The target is glutamyl-tRNA amidotransferase from the Bacteroidota/Chlorobiota group.

Target sequence: MLKERIAEDLKTAMRNQSEVRRRTLRSLRAALREKELDEHQEGEPEGEPSAVLTEQQERTVLQKQAKQRRESLQQYEEAGRDDLAEKERAELAVIETYLPERLSDEELERELREIIERTGATSQADMGQVMGEAMERLRGRAQGRRVQQRVQEMLSG

Starting minibinder sequence: SNLSPDEQEEERAKLREQILKNMKGQIKYMEATIEELEDEGDNPEKLEKAKEILKEFMAAYKAFEAGLSIDDLIKKYGYPELVEKVFSV

All structures and outcomes are computed rather than measured, with each effect inferred by comparing predicted interfaces.

## Step 1: F87H

The mutation F87H, in binder helix 4, is predicted to weaken binding. The original phenylalanine rests against target M127, M131 and Q148, whereas the histidine variant cannot be placed reliably on the target. A smaller, more polar ring is probably a poor partner for the methionines. The starting design remains the running best.

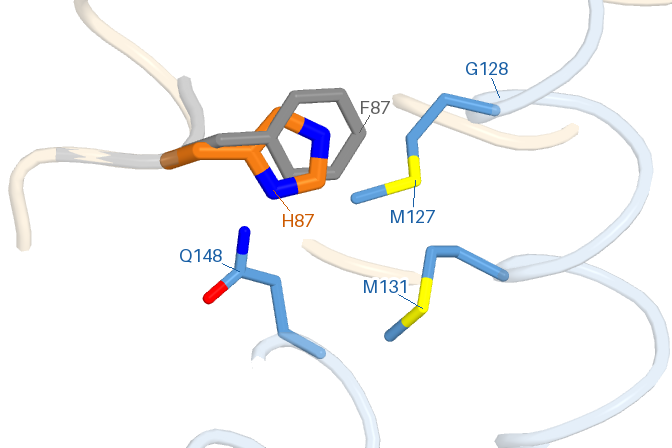
F87H overlaid on the earlier pose near target M127, M131 and Q148, with the old side chain gray, the new one orange and target residues blue. Only one of the repeated predictions is pictured each time, with dashes for its possible hydrogen bonds; the description keeps to bonds found in a majority of the models.

## Step 2: K28R and E40L

With K28R and E40L together in binder helix 1, predicted affinity decreases. Binder K28 lies against target G132 and forms a salt bridge with target E136, while binder E40 only grazes target Q143. Although arginine preserves the positive charge, the variant has no dependable docking geometry. Neither mutation can be blamed individually, and both are dropped.

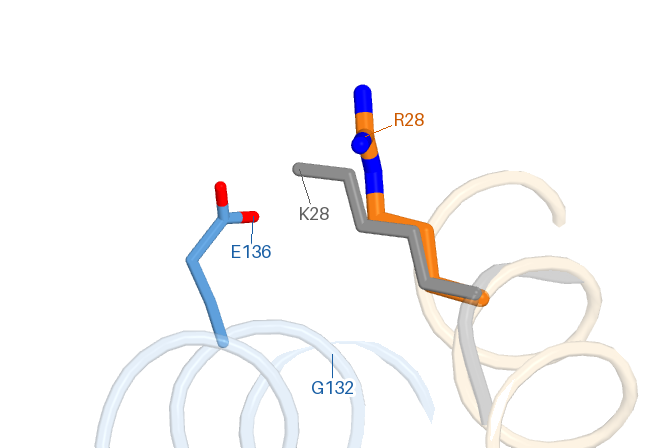
K28R overlaid on the earlier pose, beside target G132 and E136.

## Step 3: P44K

P44K, in binder helix 2, leaves predicted binding essentially unchanged. Neither proline nor lysine makes a persistent contact with the target, consistent with a position outside the interface. The mutation is not carried forward.

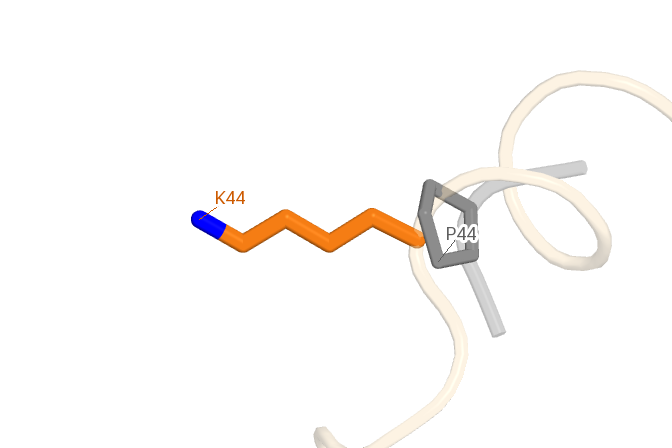
P44K, with no target residue near enough to be drawn.

## Step 4: E36S and F87Y

Predicted binding is weaker when E36S in binder helix 1 accompanies F87Y in helix 4. In the running best, binder E36 hydrogen-bonds to the backbone of target G144, and binder F87 meets the target's methionines. The variant's placement is uncertain. Serine may be too short to reach the backbone, or the tyrosine hydroxyl may be unwelcome on a largely nonpolar surface. Neither is kept.

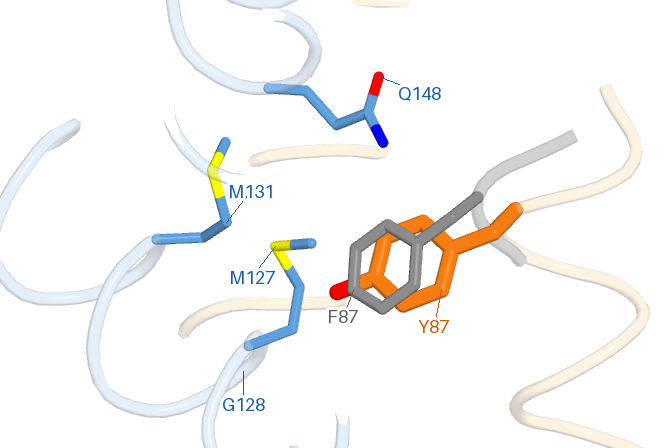
F87Y with target M127, G128, M131 and Q148.

## Step 5: T33I

T33I, in binder helix 1, is predicted to strengthen binding. Threonine makes no lasting contact here, but isoleucine settles against target G144. Glycine leaves its backbone accessible, and the larger nonpolar side chain plausibly covers that surface better. This variant becomes the running best.

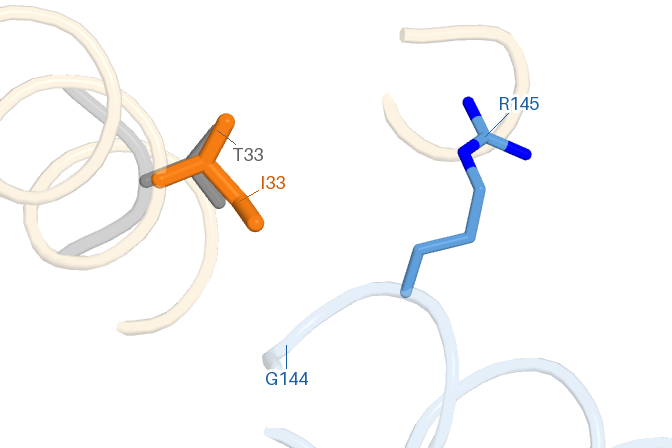
T33I beside target G144 and R145.

## Step 6: D39A and E48K

Adding D39A in binder helix 1 and E48K in helix 2 increases predicted affinity greatly. Binder D39 sits against target T60, whereas alanine only brushes target T60 and K64. Binder position 48 has no consistent target contact before or after.

These contacts do not account for so large a gain. Removing a carboxylate from the interface may lower the cost of shedding water, or the binder's less negative charge may help. The contributions cannot be separated, and both mutations join T33I in the running best.

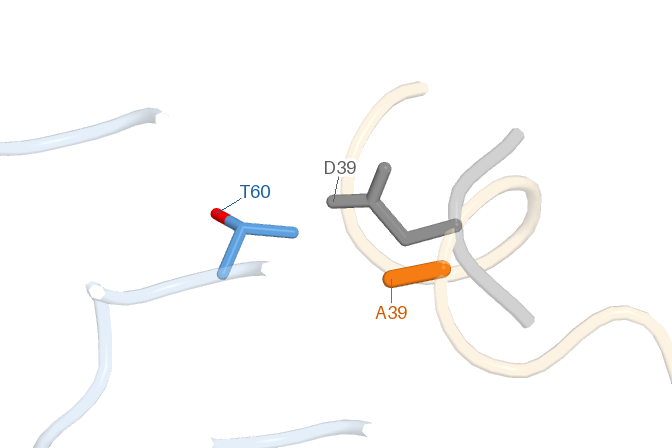
D39A next to target T60.

## Step 7: F57V

With F57V in binder helix 2, predicted binding is stronger. Neither side chain engages the target steadily, but contacts shift elsewhere. Binder Q18 gains a hydrogen bond to target Q129 and binder A32 meets target R139, while binder Q26 eases away from target G128. The effect appears indirect, perhaps through a change in how the binder's helices fit together. F57V is carried forward.

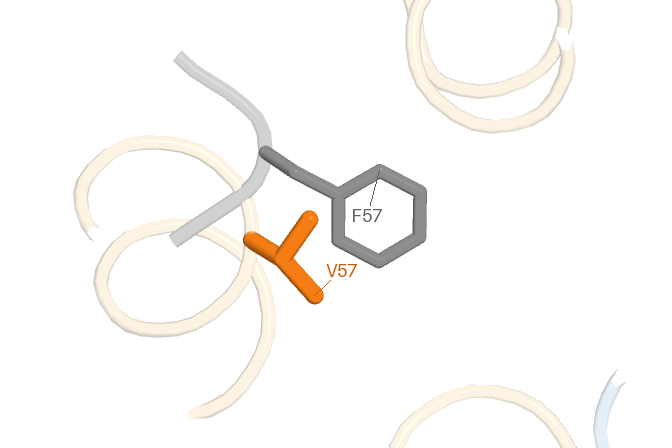
F57V, with no target residue within drawing range.

## Step 8: N22G and Q26N

The pair N22G and Q26N, in binder helix 1, is predicted to weaken binding. In the running best, binder N22 hydrogen-bonds to the backbone of target A125, G128 and Q129 and lies against G128. Glycine retains only glancing contact, and binder position 26 remains marginal with either residue.

Binder I33 gains contact with target R145, but the bond from binder Q18 to target Q129 disappears. Loss of the amide at binder position 22 is the likelier cause, although this step does not isolate it. The running best stands.

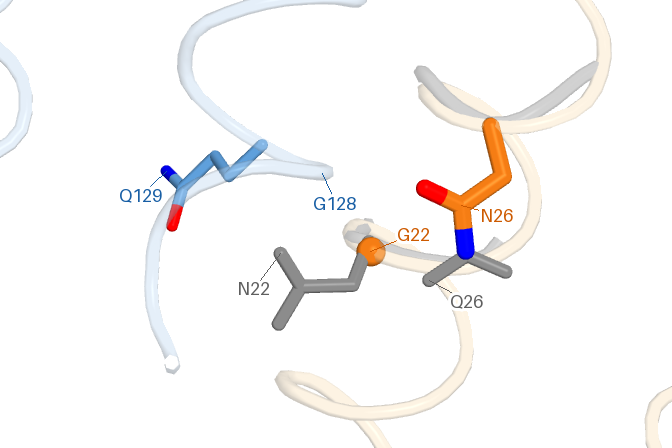
N22G and Q26N near target G128 and Q129, with the old binder overlaid on the new pose.

## Step 9: K28L and F87L

Predicted affinity decreases sharply with K28L in binder helix 1 and F87L in helix 4. No trustworthy arrangement of the complex emerges. Leucine cannot reproduce the salt bridge from binder K28 to target E136, and it may cover target M127 and M131 less fully than binder F87 does. Either loss could contribute, and both mutations are discarded.

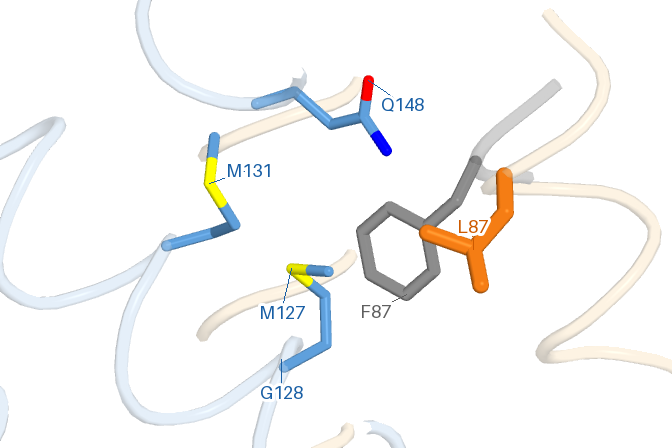
F87L with target M127, G128, M131 and Q148.

## Step 10: Y29L

Y29L, in binder helix 1, makes predicted binding much weaker. The tyrosine spans target M131, M135, G144 and Q148, and without it the binder's position is uncertain. Leucine is hydrophobic but shorter and not flat, which suggests that this site needs reach and shape as well as nonpolar character. The running best keeps tyrosine.

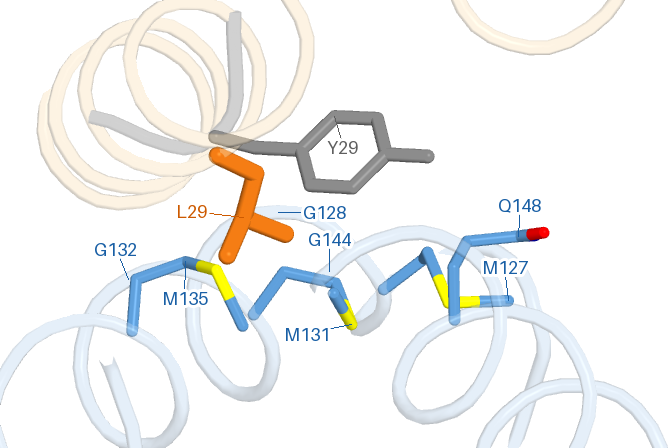
Y29L overlaid on the earlier pose, among target residues including M131, M135, G144 and Q148.

## Step 11: Y29H

Y29H, at the same binder position, is predicted to weaken binding severely. The variant again lacks a reliable placement, so no new contacts can be assigned. Histidine retains a flat ring, but a smaller and more polar one. Together with Y29L, this suggests that the surface around target M131 and M135 favors a large aromatic side chain. The mutation is dropped.

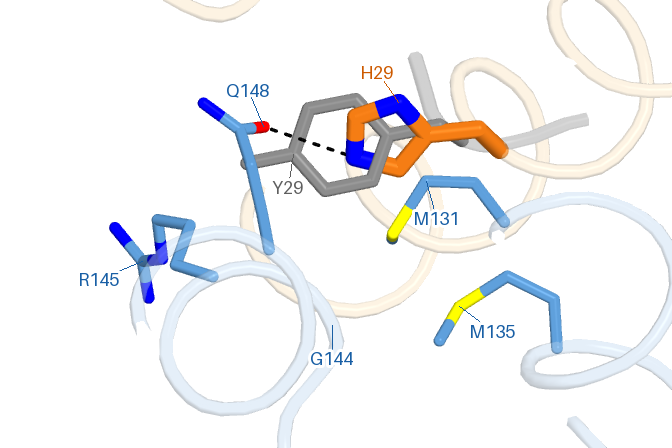
Y29H with target M131, M135, G144, R145 and Q148.

## Step 12: N22V

With N22V alone in binder helix 1, predicted affinity decreases steeply. Valine still rests on target G128, but its side chain cannot make asparagine's hydrogen bonds to the target backbone. Binder Q18 also loses its bond to target Q129, and binder A32 leaves target M135.

New salt bridges, from binder E31 to target R139 and from binder E36 to target R145, do not compensate, nor does contact between binder I33 and target R145. The asparagine's bonds appear to matter more, and the running best is unchanged.

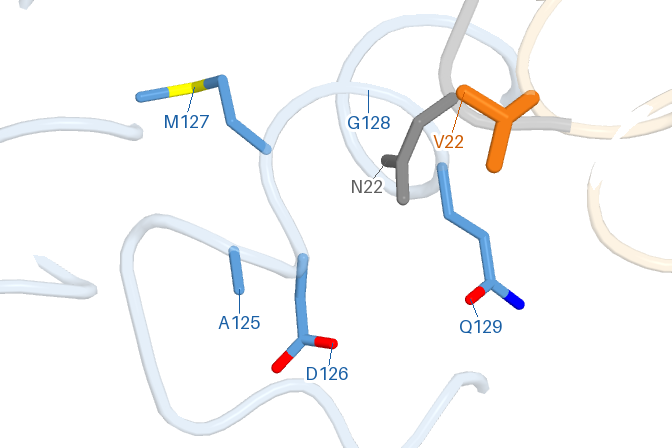
N22V beside target A125, D126, M127, G128 and Q129.

## Step 13: G25H

Predicted binding is far weaker with G25H in binder helix 1. The glycine makes only light contact with target G128 and G132, and the histidine variant cannot be docked with confidence. Facing glycines let helices approach closely, so a bulky ring probably has no room here. Glycine is retained.

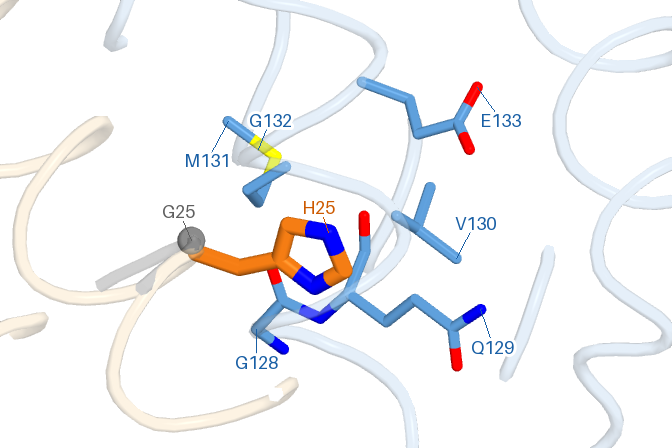
G25H overlaid on the earlier pose, opposite target residues G128 through E133.

## Step 14: I33F and E40W

Combining I33F and E40W in binder helix 1 is predicted to weaken binding greatly. Binder I33 lies on target G144, whereas phenylalanine only skims target R145. Binder position 40 exchanges faint contacts with target K64, K67 and Q143 for a backbone hydrogen bond with target R21 and contact with target T97. The bond from binder Q18 to target Q129 is lost.

The added bulk may displace the binder relative to the target, but neither mutation is tested alone. Both are set aside.

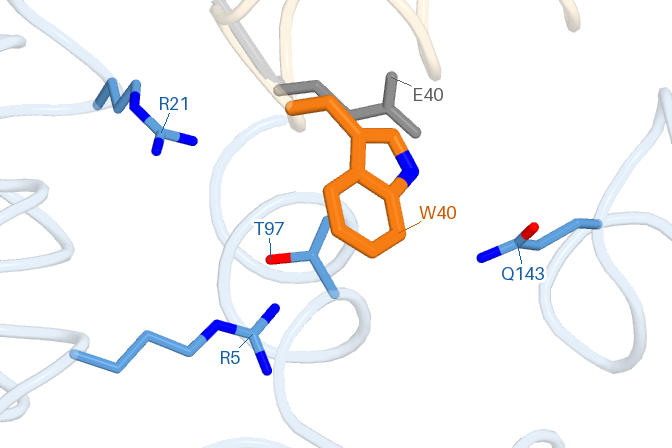
E40W near target R5, R21, T97 and Q143, with the old binder overlaid on the new pose.

## Step 15: N22T and E35Q

N22T and E35Q, both in binder helix 1, produce a large decrease in predicted affinity. Threonine only brushes target A125, G128 and Q129, where asparagine bonds to the backbone. At binder position 35, glutamine replaces the salt bridge to target R139 with a hydrogen bond and also contacts target R89.

Binder I33 gains contact with target R145 and binder E40 forms a salt bridge to it, while binder Y29 loses target G144. The result fits a need for asparagine at binder position 22, though E35Q may share responsibility. Neither mutation is kept.

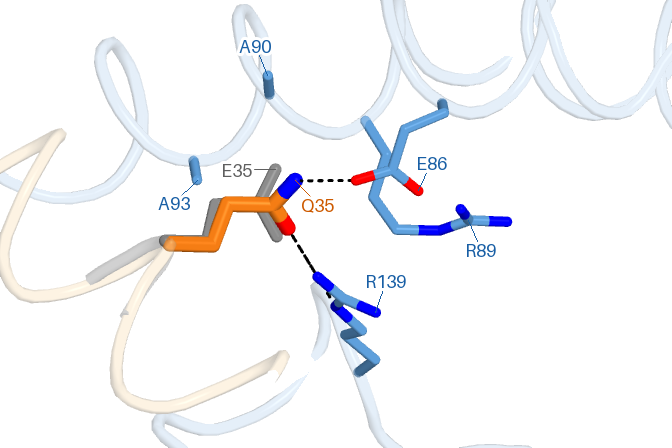
E35Q near target E86, R89, A90, A93 and R139, with the old binder overlaid on the new pose.

## The overall best design

The best design is the variant from step 7, which carries T33I, D39A, E48K and F57V. Its modelled interface is confident, and its predicted binding is much stronger than that of the starting design.

Final sequence: SNLSPDEQEEERAKLREQILKNMKGQIKYMEAIIEELEAEGDNPEKLKKAKEILKEVMAAYKAFEAGLSIDDLIKKYGYPELVEKVFSV

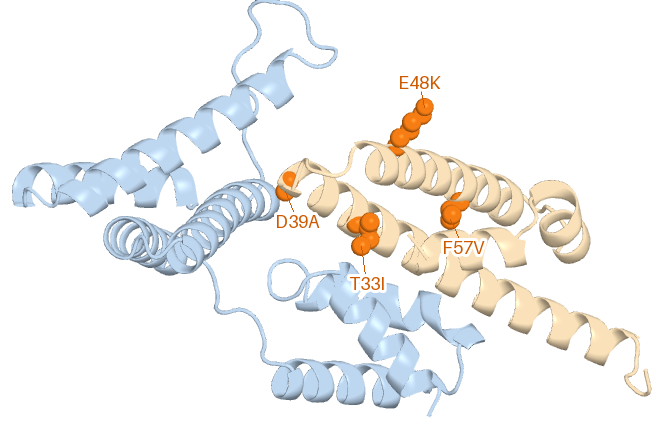
The whole final complex, with the target pale blue, the binder pale orange and side chains that differ from the start as orange spheres.

## What this target wants from a binder

The predictions favor a binder helix laid closely along target G128 and G132, with large aromatic side chains covering the neighboring methionines. Binder Y29 covers target M131 and M135, and binder F87 reaches target M127 and M131 from helix 4. Asparagine at binder position 22 supplies hydrogen bonds to the target backbone, glycine at 25 appears to permit the close approach, and isoleucine at 33 suits target G144 better than threonine does.

Polar contacts surround this center. Binder K28 and E35 pair with target E136 and R139, respectively, binder Q18 bonds to target Q129, and binder E36 bonds to the backbone of target G144. Their individual importance is untested. The predictions also favor binder A39 and K48 as a pair, with the A39 backbone bonding to target K64 in the final model, and binder V57 away from the interface.

The changes to avoid in the binder, according to these predictions, are smaller or more polar replacements for Y29 and F87, loss of the amide at position 22, bulk at 25, and large aromatics at 33 and 40 together.